# Reading a nanobody interface, swap by swap

## The starting design and how it sits

The target is an antibiotic biosynthesis monooxygenase from the Terrabacteria group, and the binder is a nanobody of 122 residues. Every structure here is a model, and the effects on binding are predictions scored from those modelled interfaces, not measurements. Residues are numbered sequentially along each chain, not by an antibody scheme.

Target sequence: MFVHMSIHHPKPGKSEDLIASMHRFGSALEGAAGLREVHTLKDSRTGKLIGLAIWESEEAFRAGVSAARSAVENDPLEDWEEASEGFWLSKV

Starting nanobody: QVQLQESGGGLVQAGGSLRLSCAASGSTFSIYEMGWYRQAPGKEREFVATILDSRSAFYADSVKGRFTISRDNAKNTVYLQMNSLKPEDTAVYYCAVELPRPRFKGLGRLYWGQGTQVTVSS

Predicted starting complex, target first:
Amino acid sequence: MFVHMSIHHPKPGKSEDLIASMHRFGSALEGAAGLREVHTLKDSRTGKLIGLAIWESEEAFRAGVSAARSAVENDPLEDWEEASEGFWLSKV
Amino acid sequence: QVQLQESGGGLVQAGGSLRLSCAASGSTFSIYEMGWYRQAPGKEREFVATILDSRSAFYADSVKGRFTISRDNAKNTVYLQMNSLKPEDTAVYYCAVELPRPRFKGLGRLYWGQGTQVTVSS
Repeated sequence: MFVHMSIHHPKPGKSEDLIASMHRFGSALEGAAGLREVHTLKDSRTGKLIGLAIWESEEAFRAGVSAARSAVENDPLEDWEEASEGFWLSKV
Repeated sequence: QVQLQESGGGLVQAGGSLRLSCAASGSTFSIYEMGWYRQAPGKEREFVATILDSRSAFYADSVKGRFTISRDNAKNTVYLQMNSLKPEDTAVYYCAVELPRPRFKGLGRLYWGQGTQVTVSS
């Protein structure tokens, strides 16, 4: 099991643009070999947005993520978020 | 600013070999992920291979066993050894690198080179 997780801190008034970008990323992953789940989530306490993708393996993730990167590569994320964090997680 | 310089493309007969190189200059910091993508005329850009700073390498199914990715961390240079080339490998090959962006790490965005043409004749 391999998990790609991202945490996004939206700028005021930009959450909808950021959510739309995260949905395009997740939609581009659908149908990828070895993808188990993909979700766009909101932290109810802080309003942070979380992208979560669960894969059978890191190999599946590395092969499959390119379409999602392409789907958002021209999005001006720096205009929509104050910051973001990425996590590339293996089961321990 | 990081600049990417691809080289090593060209015309080769089917069954032949080429070695692509991409040097990343203009940055002194470590590059986590370096890779190769390709785009044939009228098609979307597709993943070929990527390699992490740990030298863990990942390949598209269509190139496994024929292509080998490697990197020289001291030179910030990534290589793609392409063997047993087929006409369907014909494309512009793009180098791509992930740079550390302390505030914007969420999606692992890539910077792209200008591309180098690979043409495989039957």

The nanobody sits across a target helix that carries Glu58, Glu59, Arg62 and Arg69, and reaches over to a strand around Ser84. From CDR1, its Tyr32 hydrogen-bonds to the target's Arg62, and its Glu33 forms salt bridges with Arg62 and Arg69. From CDR2, Thr50 and Leu52 pack on Arg62, while Phe58 covers Glu58, Glu59 and Arg62.

CDR3 does the rest. Its backbone pairs with the target's Ser84, Arg101 forms a salt bridge with Glu78, Phe104 lies over Glu78, Glu81, Glu82 and Ala83, and Leu107 and Leu110 add greasy contacts. Each round below swaps residues in the best design so far and asks what follows.

## The helix acids and the Ser84 strand

Round 1. In CDR2, binder Ser56 has no steady contact with the target. In CDR3, Gly106 offers only a backbone hydrogen bond to the target's Ser84. What do Ser56 to Arg and Gly106 to Ala do together?

Prediction: the pair outperforms the start in silico and becomes the best design so far. Arg56 now forms a salt bridge with the target's Glu58, and Ala106 keeps the backbone bond while its methyl group packs on Ser84. Opposite charges meeting at Glu58 probably help, though the round cannot divide the credit between the swaps.

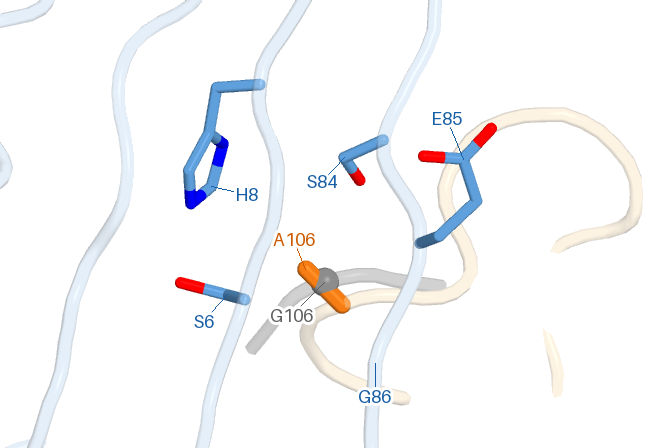
Gly106 to Ala, old side chain gray and new one orange, beside the target's Ser6, His8, Ser84, Glu85 and Gly86 in blue. Only one of the repeated predictions is pictured each time, with dashes for its possible hydrogen bonds; some don't hold up in repeat predictions, and the text doesn't count them.

Round 2. Three swaps arrive at once: Glu33 to Ile in CDR1, Arg56 to Lys in CDR2 and Leu110 to Tyr in CDR3. Glu33 pairs with the target's Arg62, Arg56 with Glu58, and Leu110 packs on Arg69. Can the interface absorb all three?

Prediction: the trio is computed to be unfavorable, and the best design so far stays as it was. Lys56 keeps the salt bridge with Glu58 and Tyr110 still packs on Arg69, but Ile33 only grazes Arg62. An uncharged side chain cannot replace the acid's pairing with arginine, which is a likely part of the cost.

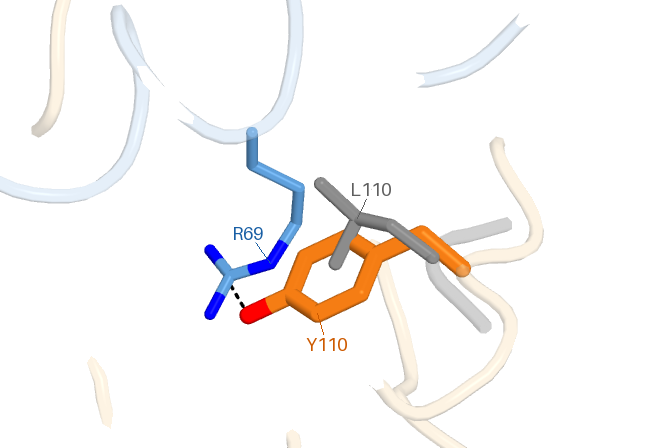
Leu110 to Tyr, next to the target's Arg69.

Round 3. Both swaps are in CDR3 and both bring in a large ring: Arg101 to Tyr and Ala106 to Tyr. Arg101 lightly touches the target's Leu77 and Glu78, whereas Ala106 sits snugly against Ser84. Is there room?

Prediction: the pair is expected to be severely damaging, and it is not carried forward. The model no longer settles on a dependable binding arrangement, so there are no new contacts to read. Tyrosine is far bulkier than alanine, so crowding at 106 is a reasonable suspicion, but the two swaps are not separated.

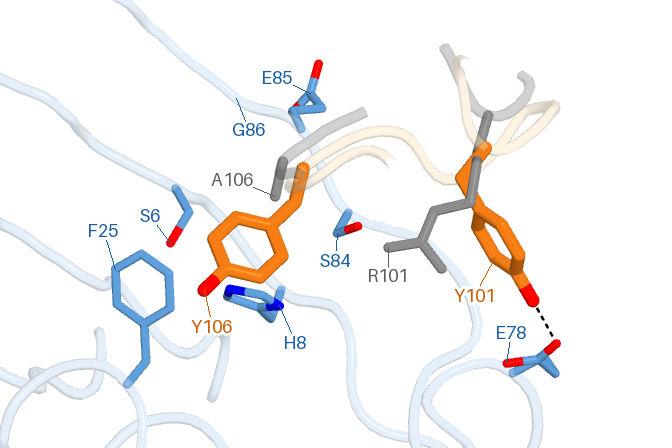
Arg101 to Tyr and Ala106 to Tyr, with the target's Ser6, His8, Phe25, Glu78, Ser84, Glu85 and Gly86.

## CDR2 and CDR1 over the helix

Round 4. Binder Phe58 packs on the target's Glu58, Glu59 and Arg62, while its neighbor Tyr59 has no steady contact. What happens when CDR2 turns acidic here, with Phe58 to Asp and Tyr59 to Glu?

Prediction: binding is predicted to be far worse, and the best design so far is unchanged. The modelled placement of the nanobody is lost. Two new negative charges close to the target's own Glu58 and Glu59 should repel, and the broad phenylalanine surface is gone too.

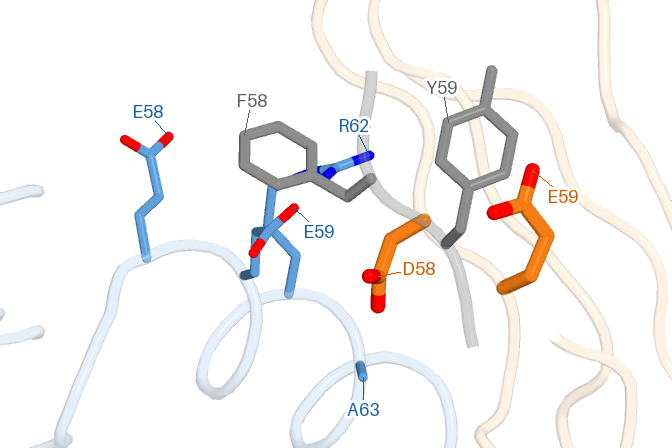
Phe58 to Asp and Tyr59 to Glu, facing the target's Glu58, Glu59, Arg62 and Ala63.

Round 5. Tyr32 to His and Glu33 to Lys alter CDR1, and Leu110 to Gly trims CDR3. Beforehand, Tyr32 brushes the target's Arg62, Glu33 forms a salt bridge with it, and Leu110 packs on Arg69. Does the patch survive?

Prediction: this trio underperforms by a wide margin in silico, so the previous design remains the best. Again no reliable arrangement emerges. Lys33 puts a positive charge where an acid had met the positive Arg62, a plausible source of repulsion, although the loss of leucine's bulk at 110 may matter as well.

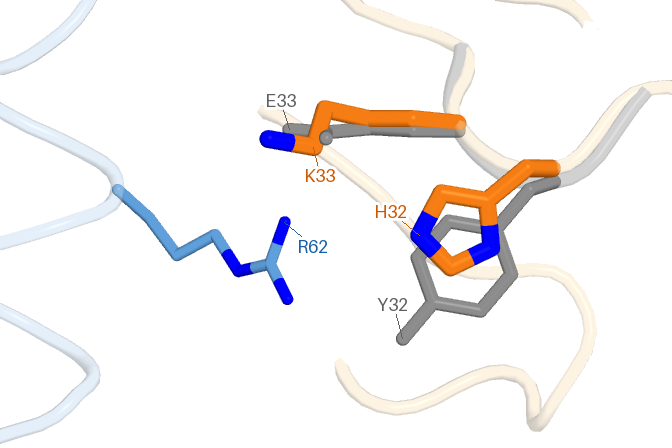
Tyr32 to His and Glu33 to Lys near the target's Arg62, with the variant laid onto the earlier design's pose.

## CDR3 between Ser84 and Arg69

Round 6. The swaps are Tyr32 to Asp in CDR1, with Ala106 to Thr and Arg109 to Trp in CDR3. Tyr32 and Arg109 make only glancing contact, with the target's Arg62 and Arg69 respectively, while Ala106 packs on Ser84. Do new side chains find more to hold?

Prediction: together they are predicted to diminish binding, and none is kept. Thr106 does gain reach, packing on Ser6, Ser84 and Glu85 and hydrogen-bonding to Ser84. But Asp32 and Trp109 have no steady contact, and the nearby Lys105 loses its backbone hydrogen bond to Ser84. That last loss may weigh against the trio, but which swap is responsible stays open.

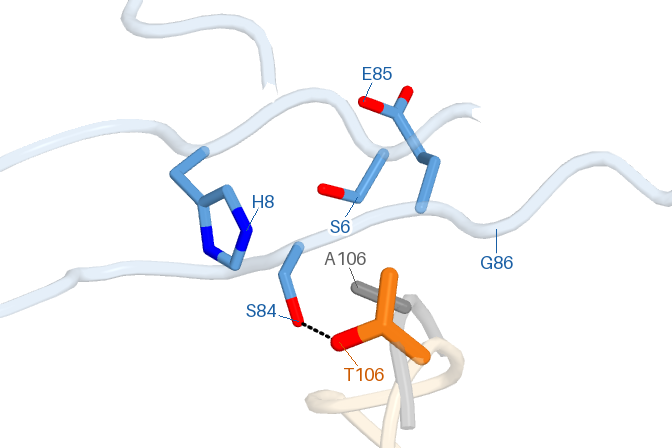
Ala106 to Thr, against the target's Ser6, His8, Ser84, Glu85 and Gly86.

Round 7. One swap stands alone: Glu98 to Ser, at the start of CDR3. Glu98 forms a salt bridge with the target's Arg69. Is a small polar side chain enough?

Prediction: the swap is expected to bind worse, and Glu98 stays. Ser98 still hydrogen-bonds to Arg69, but it carries no charge, so a weaker attraction to the arginine is the likely reason in this background.

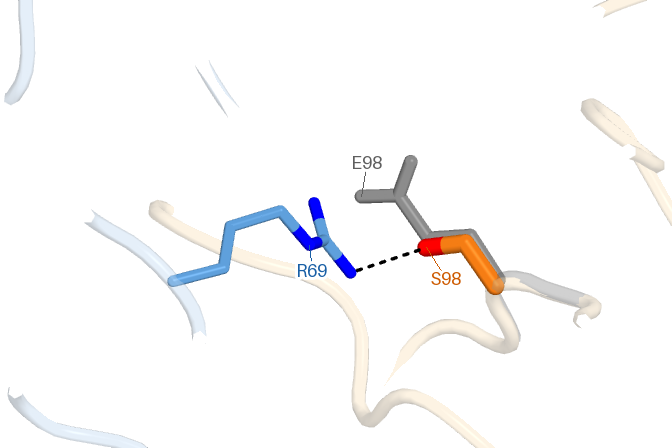
Glu98 to Ser, at the target's Arg69.

Round 8. The same position gets a greasy side chain, Glu98 to Leu, alongside Tyr59 to Asn in CDR2. Tyr59 has no steady contact to lose. How does the pair do?

Prediction: it is computed to be strongly unfavorable, and the best design so far holds. Asn59 merely grazes the target's Glu59, and Leu98 barely meets Arg69. Leucine offers neither charge nor polarity to the arginine, which may account for much of the drop, though Asn59 cannot be cleared.

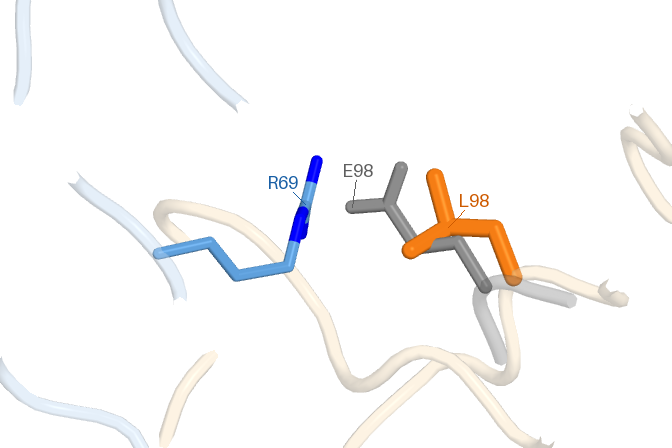
Glu98 to Leu, at the target's Arg69.

Round 9. Back at the Ser84 strand, Ala106 to Asn is tested by itself. Would a modest polar side chain improve on alanine?

Prediction: the swap is predicted to be tolerated, with binding about the same, and alanine is retained. Asn106 hydrogen-bonds to the target's His4 and packs on Ser6 and Gly86, replacing alanine's contacts with Ser84. Elsewhere, Arg109 gains a hydrogen bond to the backbone of Glu73, while Lys105 loses its backbone bond to Ser84. These gains and losses may roughly cancel.

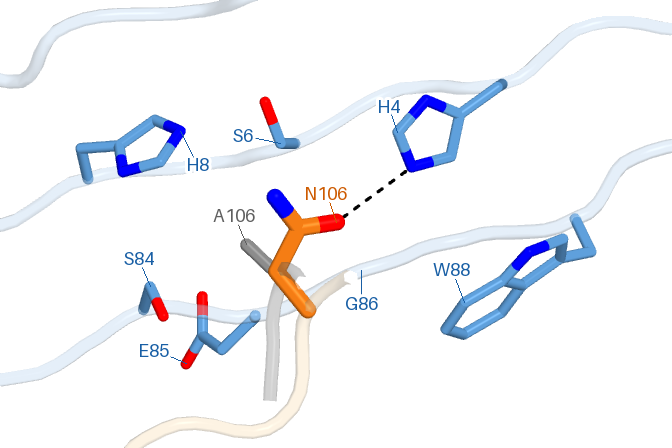
Ala106 to Asn, among the target's His4, Ser6, His8, Ser84, Glu85, Gly86 and Trp88.

Round 10. Pro100 sits in CDR3 without steadily touching the target. Does a single swap, Pro100 to Arg, change anything?

Prediction: it is predicted to boost binding and is carried forward. Yet Arg100 has no steady contact either. The one recorded gain is nearby, where Phe104 now also packs on the target's Glu82. The contacts do not really explain the improvement.

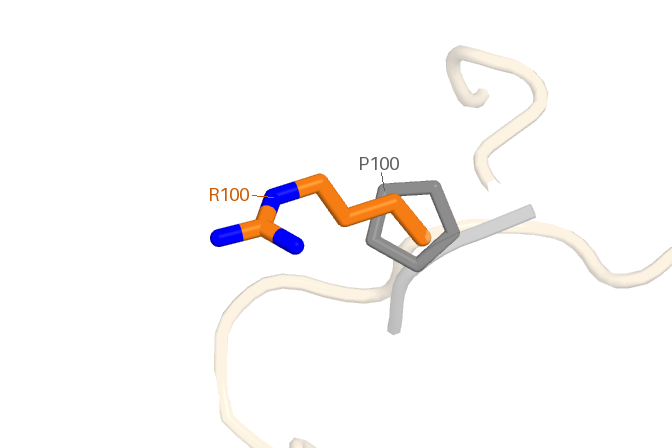
Pro100 to Arg, with no target residue close enough to be drawn.

## The acidic rim and the aromatic at 104

Round 11. Phe58 to Glu in CDR2 is joined by Leu110 to Arg in CDR3. The phenylalanine covers the target's Glu58, Glu59 and Arg62, and the leucine packs on Arg69. Can charged side chains take over?

Prediction: the pair is predicted to be heavily damaging, and neither swap is kept. The modelled interface falls apart. Each newcomer lands near a target residue of its own charge, the glutamate by Glu58 and Glu59 and the arginine by Arg69, so repulsion is a fair inference, with no way to apportion it.

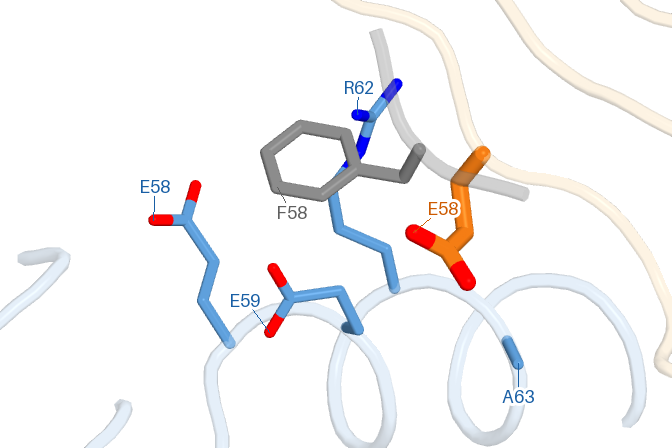
Phe58 to Glu, facing the target's Glu58, Glu59, Arg62 and Ala63.

Round 12. Glu98 to Ser returns, now with Phe104 to Tyr and with Arg100 already in place. Phe104 lies over the target's Glu78, Glu81, Glu82 and Ala83. What does the combination do?

Prediction: it is computed to be favorable and becomes the best design so far. Tyr104 packs on the same four residues, so an aromatic ring still covers the rim. Ser98 only brushes Arg69, and two contacts vanish elsewhere: Thr50 with Arg62 and Leu107 with Phe25. The contact changes do not account for the gain, nor show why Ser98 is acceptable here after falling short alone in the earlier background.

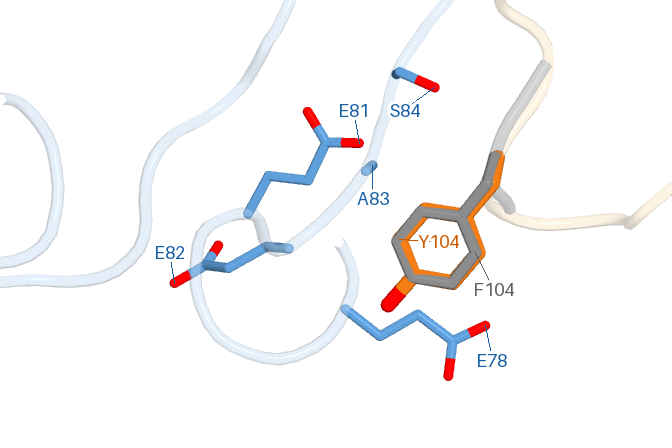
Phe104 to Tyr, over the target's Glu78, Glu81, Glu82, Ala83 and Ser84.

Round 13. Position 104 is now probed alone, Tyr104 to His. Does a smaller, more polar ring serve as well?

Prediction: the swap underperforms in silico, and tyrosine stays. His104 gains a hydrogen bond to the target's Glu81 but no longer packs on Glu82 and Ala83. Thr50 and Leu107 recover their contacts with Arg62 and Phe25, evidently not enough to compensate. The likely cost is the reduced ring coverage.

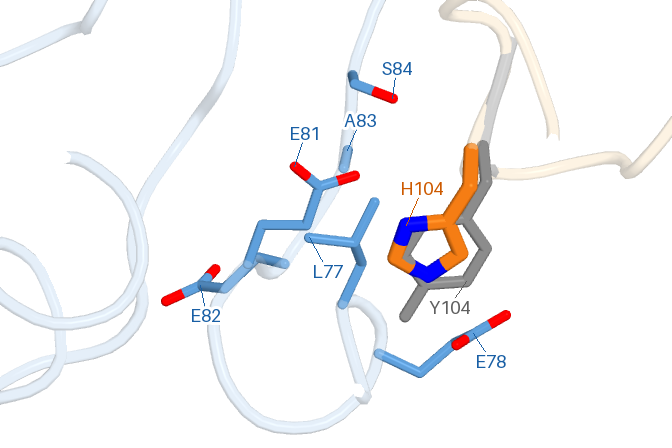
Tyr104 to His, among the target's Leu77, Glu78, Glu81, Glu82, Ala83 and Ser84.

Round 14. Tyr32 to Glu in CDR1 comes with Arg101 to Tyr and Lys105 to Arg in CDR3. Tyr32 lightly touches the target's Arg62 and Trp88, Arg101 forms a salt bridge with Glu78, and Lys105 bonds through its backbone to Ser84 and Gly86. Is anything essential lost?

Prediction: the trio is predicted to be tolerated, leaving binding about level, and it is not carried forward. Arg105 preserves both the positive charge and the backbone bonds. Tyr101 loses its hold on Glu78, and Glu32 just grazes Trp88, while Leu107 gains Phe25. The salt bridge from 101 therefore looks dispensable in this setting, unless a partner swap compensates.

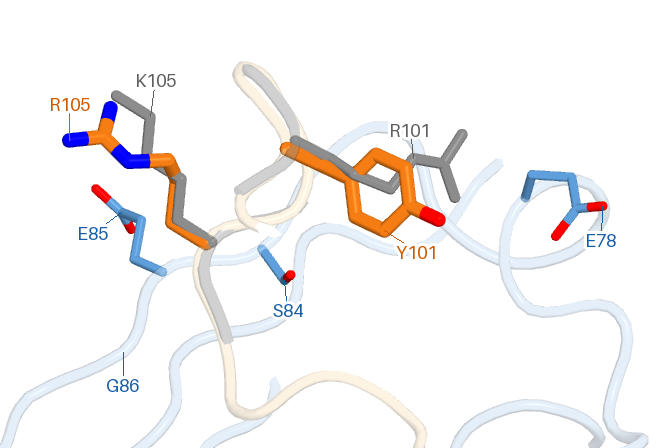
Arg101 to Tyr and Lys105 to Arg, near the target's Glu78, Ser84, Glu85 and Gly86.

## The CDR3 backbone and its greasy neighbors

Round 15. Arg103 pairs backbone to backbone with the target's Ser84, and Leu110 packs on Arg69. Do Arg103 to Thr and Leu110 to Phe preserve that arrangement?

Prediction: the pair is expected to bind far worse, so the best design so far stands. The model finds no trustworthy placement. Threonine is shorter and uncharged, a loss that may matter in this arginine's place, but the leucine swap happens at the same time and the cause remains unresolved.

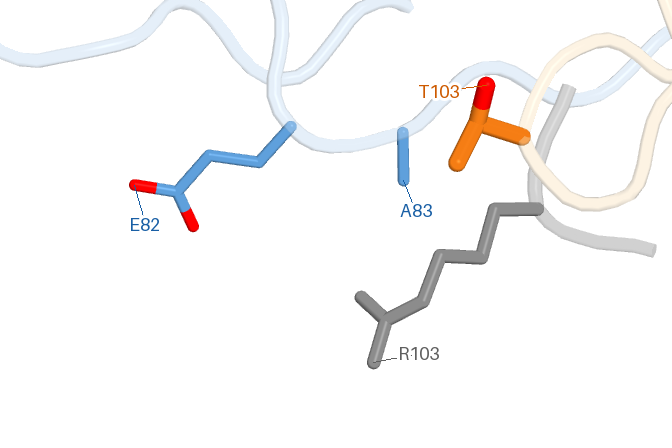
Arg103 to Thr, by the target's Glu82 and Ala83.

Round 16. Phe29 to Tyr in CDR1, Thr50 to Leu in CDR2 and Tyr104 to Phe in CDR3 come together. Phe29 has no steady target contact, Thr50 only skims Arg62, and Tyr104 covers the acidic rim. Do they add up?

Prediction: the trio is predicted to be advantageous and becomes the best design so far. Leu50 now packs on Arg62, Phe104 keeps all four of the tyrosine's contacts, and Leu110 also reaches Ser66. Tyr29 still touches nothing steadily. Leucine's larger greasy surface at 50 is a plausible contributor, not a proven one.

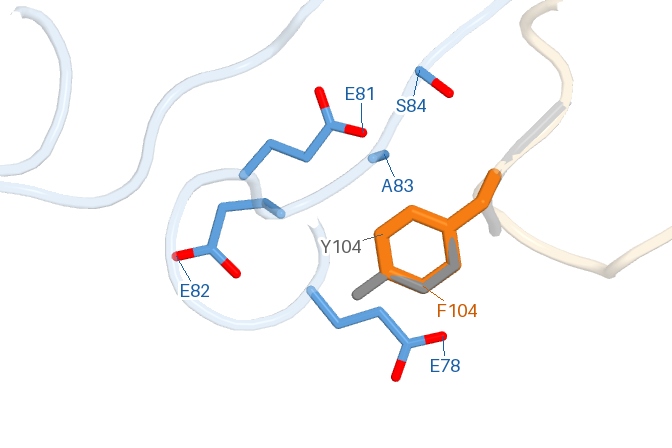
Tyr104 to Phe, over the target's Glu78, Glu81, Glu82, Ala83 and Ser84.

Round 17. Glu33 to Tyr in CDR1 and Phe58 to Tyr in CDR2 place two tyrosines over the helix. Glu33 has salt bridges with the target's Arg62 and Arg69, and Phe58 packs on Glu58, Glu59 and Arg62. Can tyrosine stand in for both?

Prediction: the swaps are computed to be very unfavorable, and both are left behind. No dependable interface remains. Tyrosine lacks the negative charge that had faced two arginines, the likeliest weakness, while the subtler change at 58 cannot be judged separately.

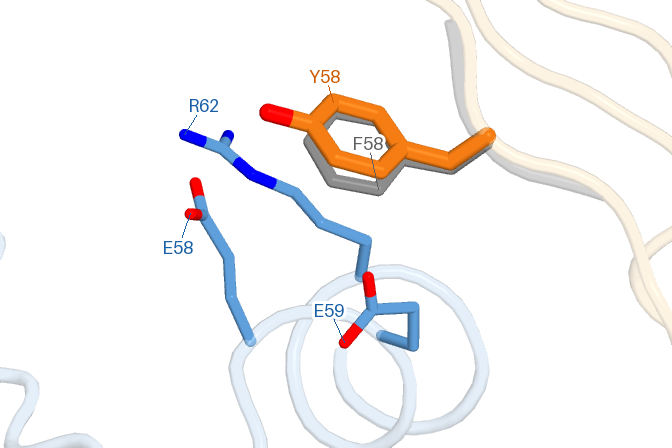
Phe58 to Tyr, near the target's Glu58, Glu59 and Arg62, with the variant laid onto the earlier design's pose.

Round 18. In CDR3, Phe104 to Arg exchanges a ring for a positive charge beside the acidic rim, and Leu107 to Phe enlarges a side chain that packs on the target's His4, Phe61, Val65 and Arg69. Do they strengthen the grip?

Prediction: the pair is predicted to bind far worse, and the best design so far is untouched. On paper the contacts look rich: Arg104 forms a salt bridge with Glu81, hydrogen-bonds to the backbone of Glu81 and Glu82 and packs on Glu78, while Phe107 keeps leucine's contacts and adds Phe25. The contact list does not explain the size of the fall.

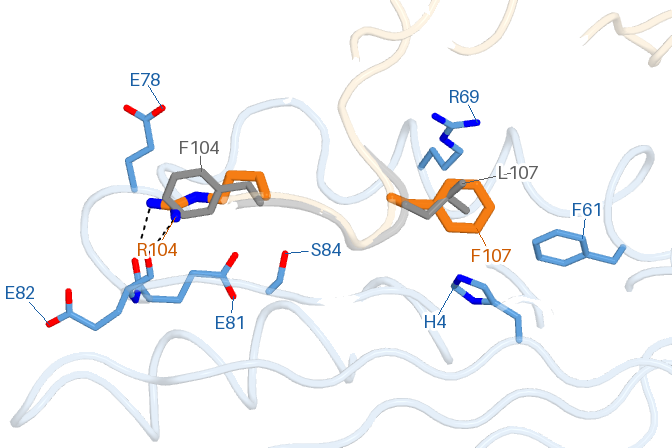
Phe104 to Arg and Leu107 to Phe, with the target's His4, Phe61, Arg69, Glu78, Glu81, Glu82 and Ser84.

## The design that comes out on top

The overall best is the design from round 16, predicted to bind far better than the start. It carries Tyr29, Leu50, Arg56, Ser98, Arg100 and Ala106, and position 104 is back to its original phenylalanine.

Final nanobody: QVQLQESGGGLVQAGGSLRLSCAASGSTYSIYEMGWYRQAPGKEREFVALILDSRRAFYADSVKGRFTISRDNAKNTVYLQMNSLKPEDTAVYYCAVSLRRPRFKALGRLYWGQGTQVTVSS

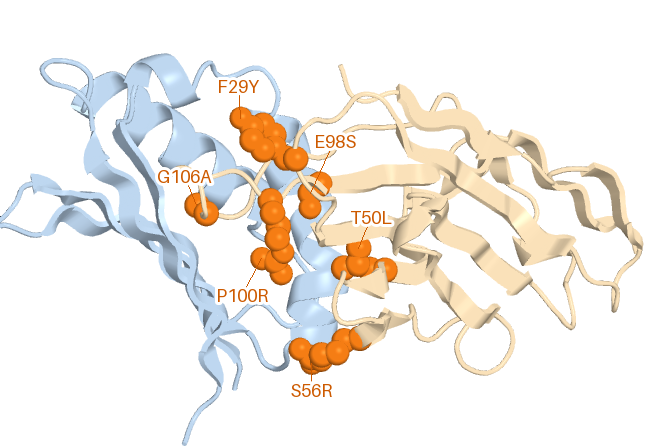
The whole final complex, target pale blue and nanobody pale orange, with side chains that differ from the start as orange spheres.

## What this target wants from a binder

The predictions favor matching charge on the helix. An acid at binder position 33 suits the target's Arg62 and Arg69; isoleucine, lysine and tyrosine there all appear in losing combinations. A basic residue at 56 suits Glu58. At 58, phenylalanine is the safe choice: aspartate, glutamate and tyrosine each come with a collapse of the modelled interface, though never alone.

Along the acidic rim, position 104 favors a full aromatic ring. Phenylalanine and tyrosine both appear in improved designs, histidine alone does worse, and arginine fails alongside another swap. Position 106 favors something small: alanine is kept and asparagine is level, while tyrosine belongs to a failed pair.

Leucine suits 50 and 110, with the caution that no replacement at 110 was tested alone. Arg103 is best left in place, on the evidence of one paired round. Position 98 is unsettled, since serine loses alone but later joins a winning pair. And Arg100 is a reminder that a swap can be predicted to help without touching the target.

What to avoid, then, is like charge against like on the helix, bulk at 106, and trusting a longer contact list by itself.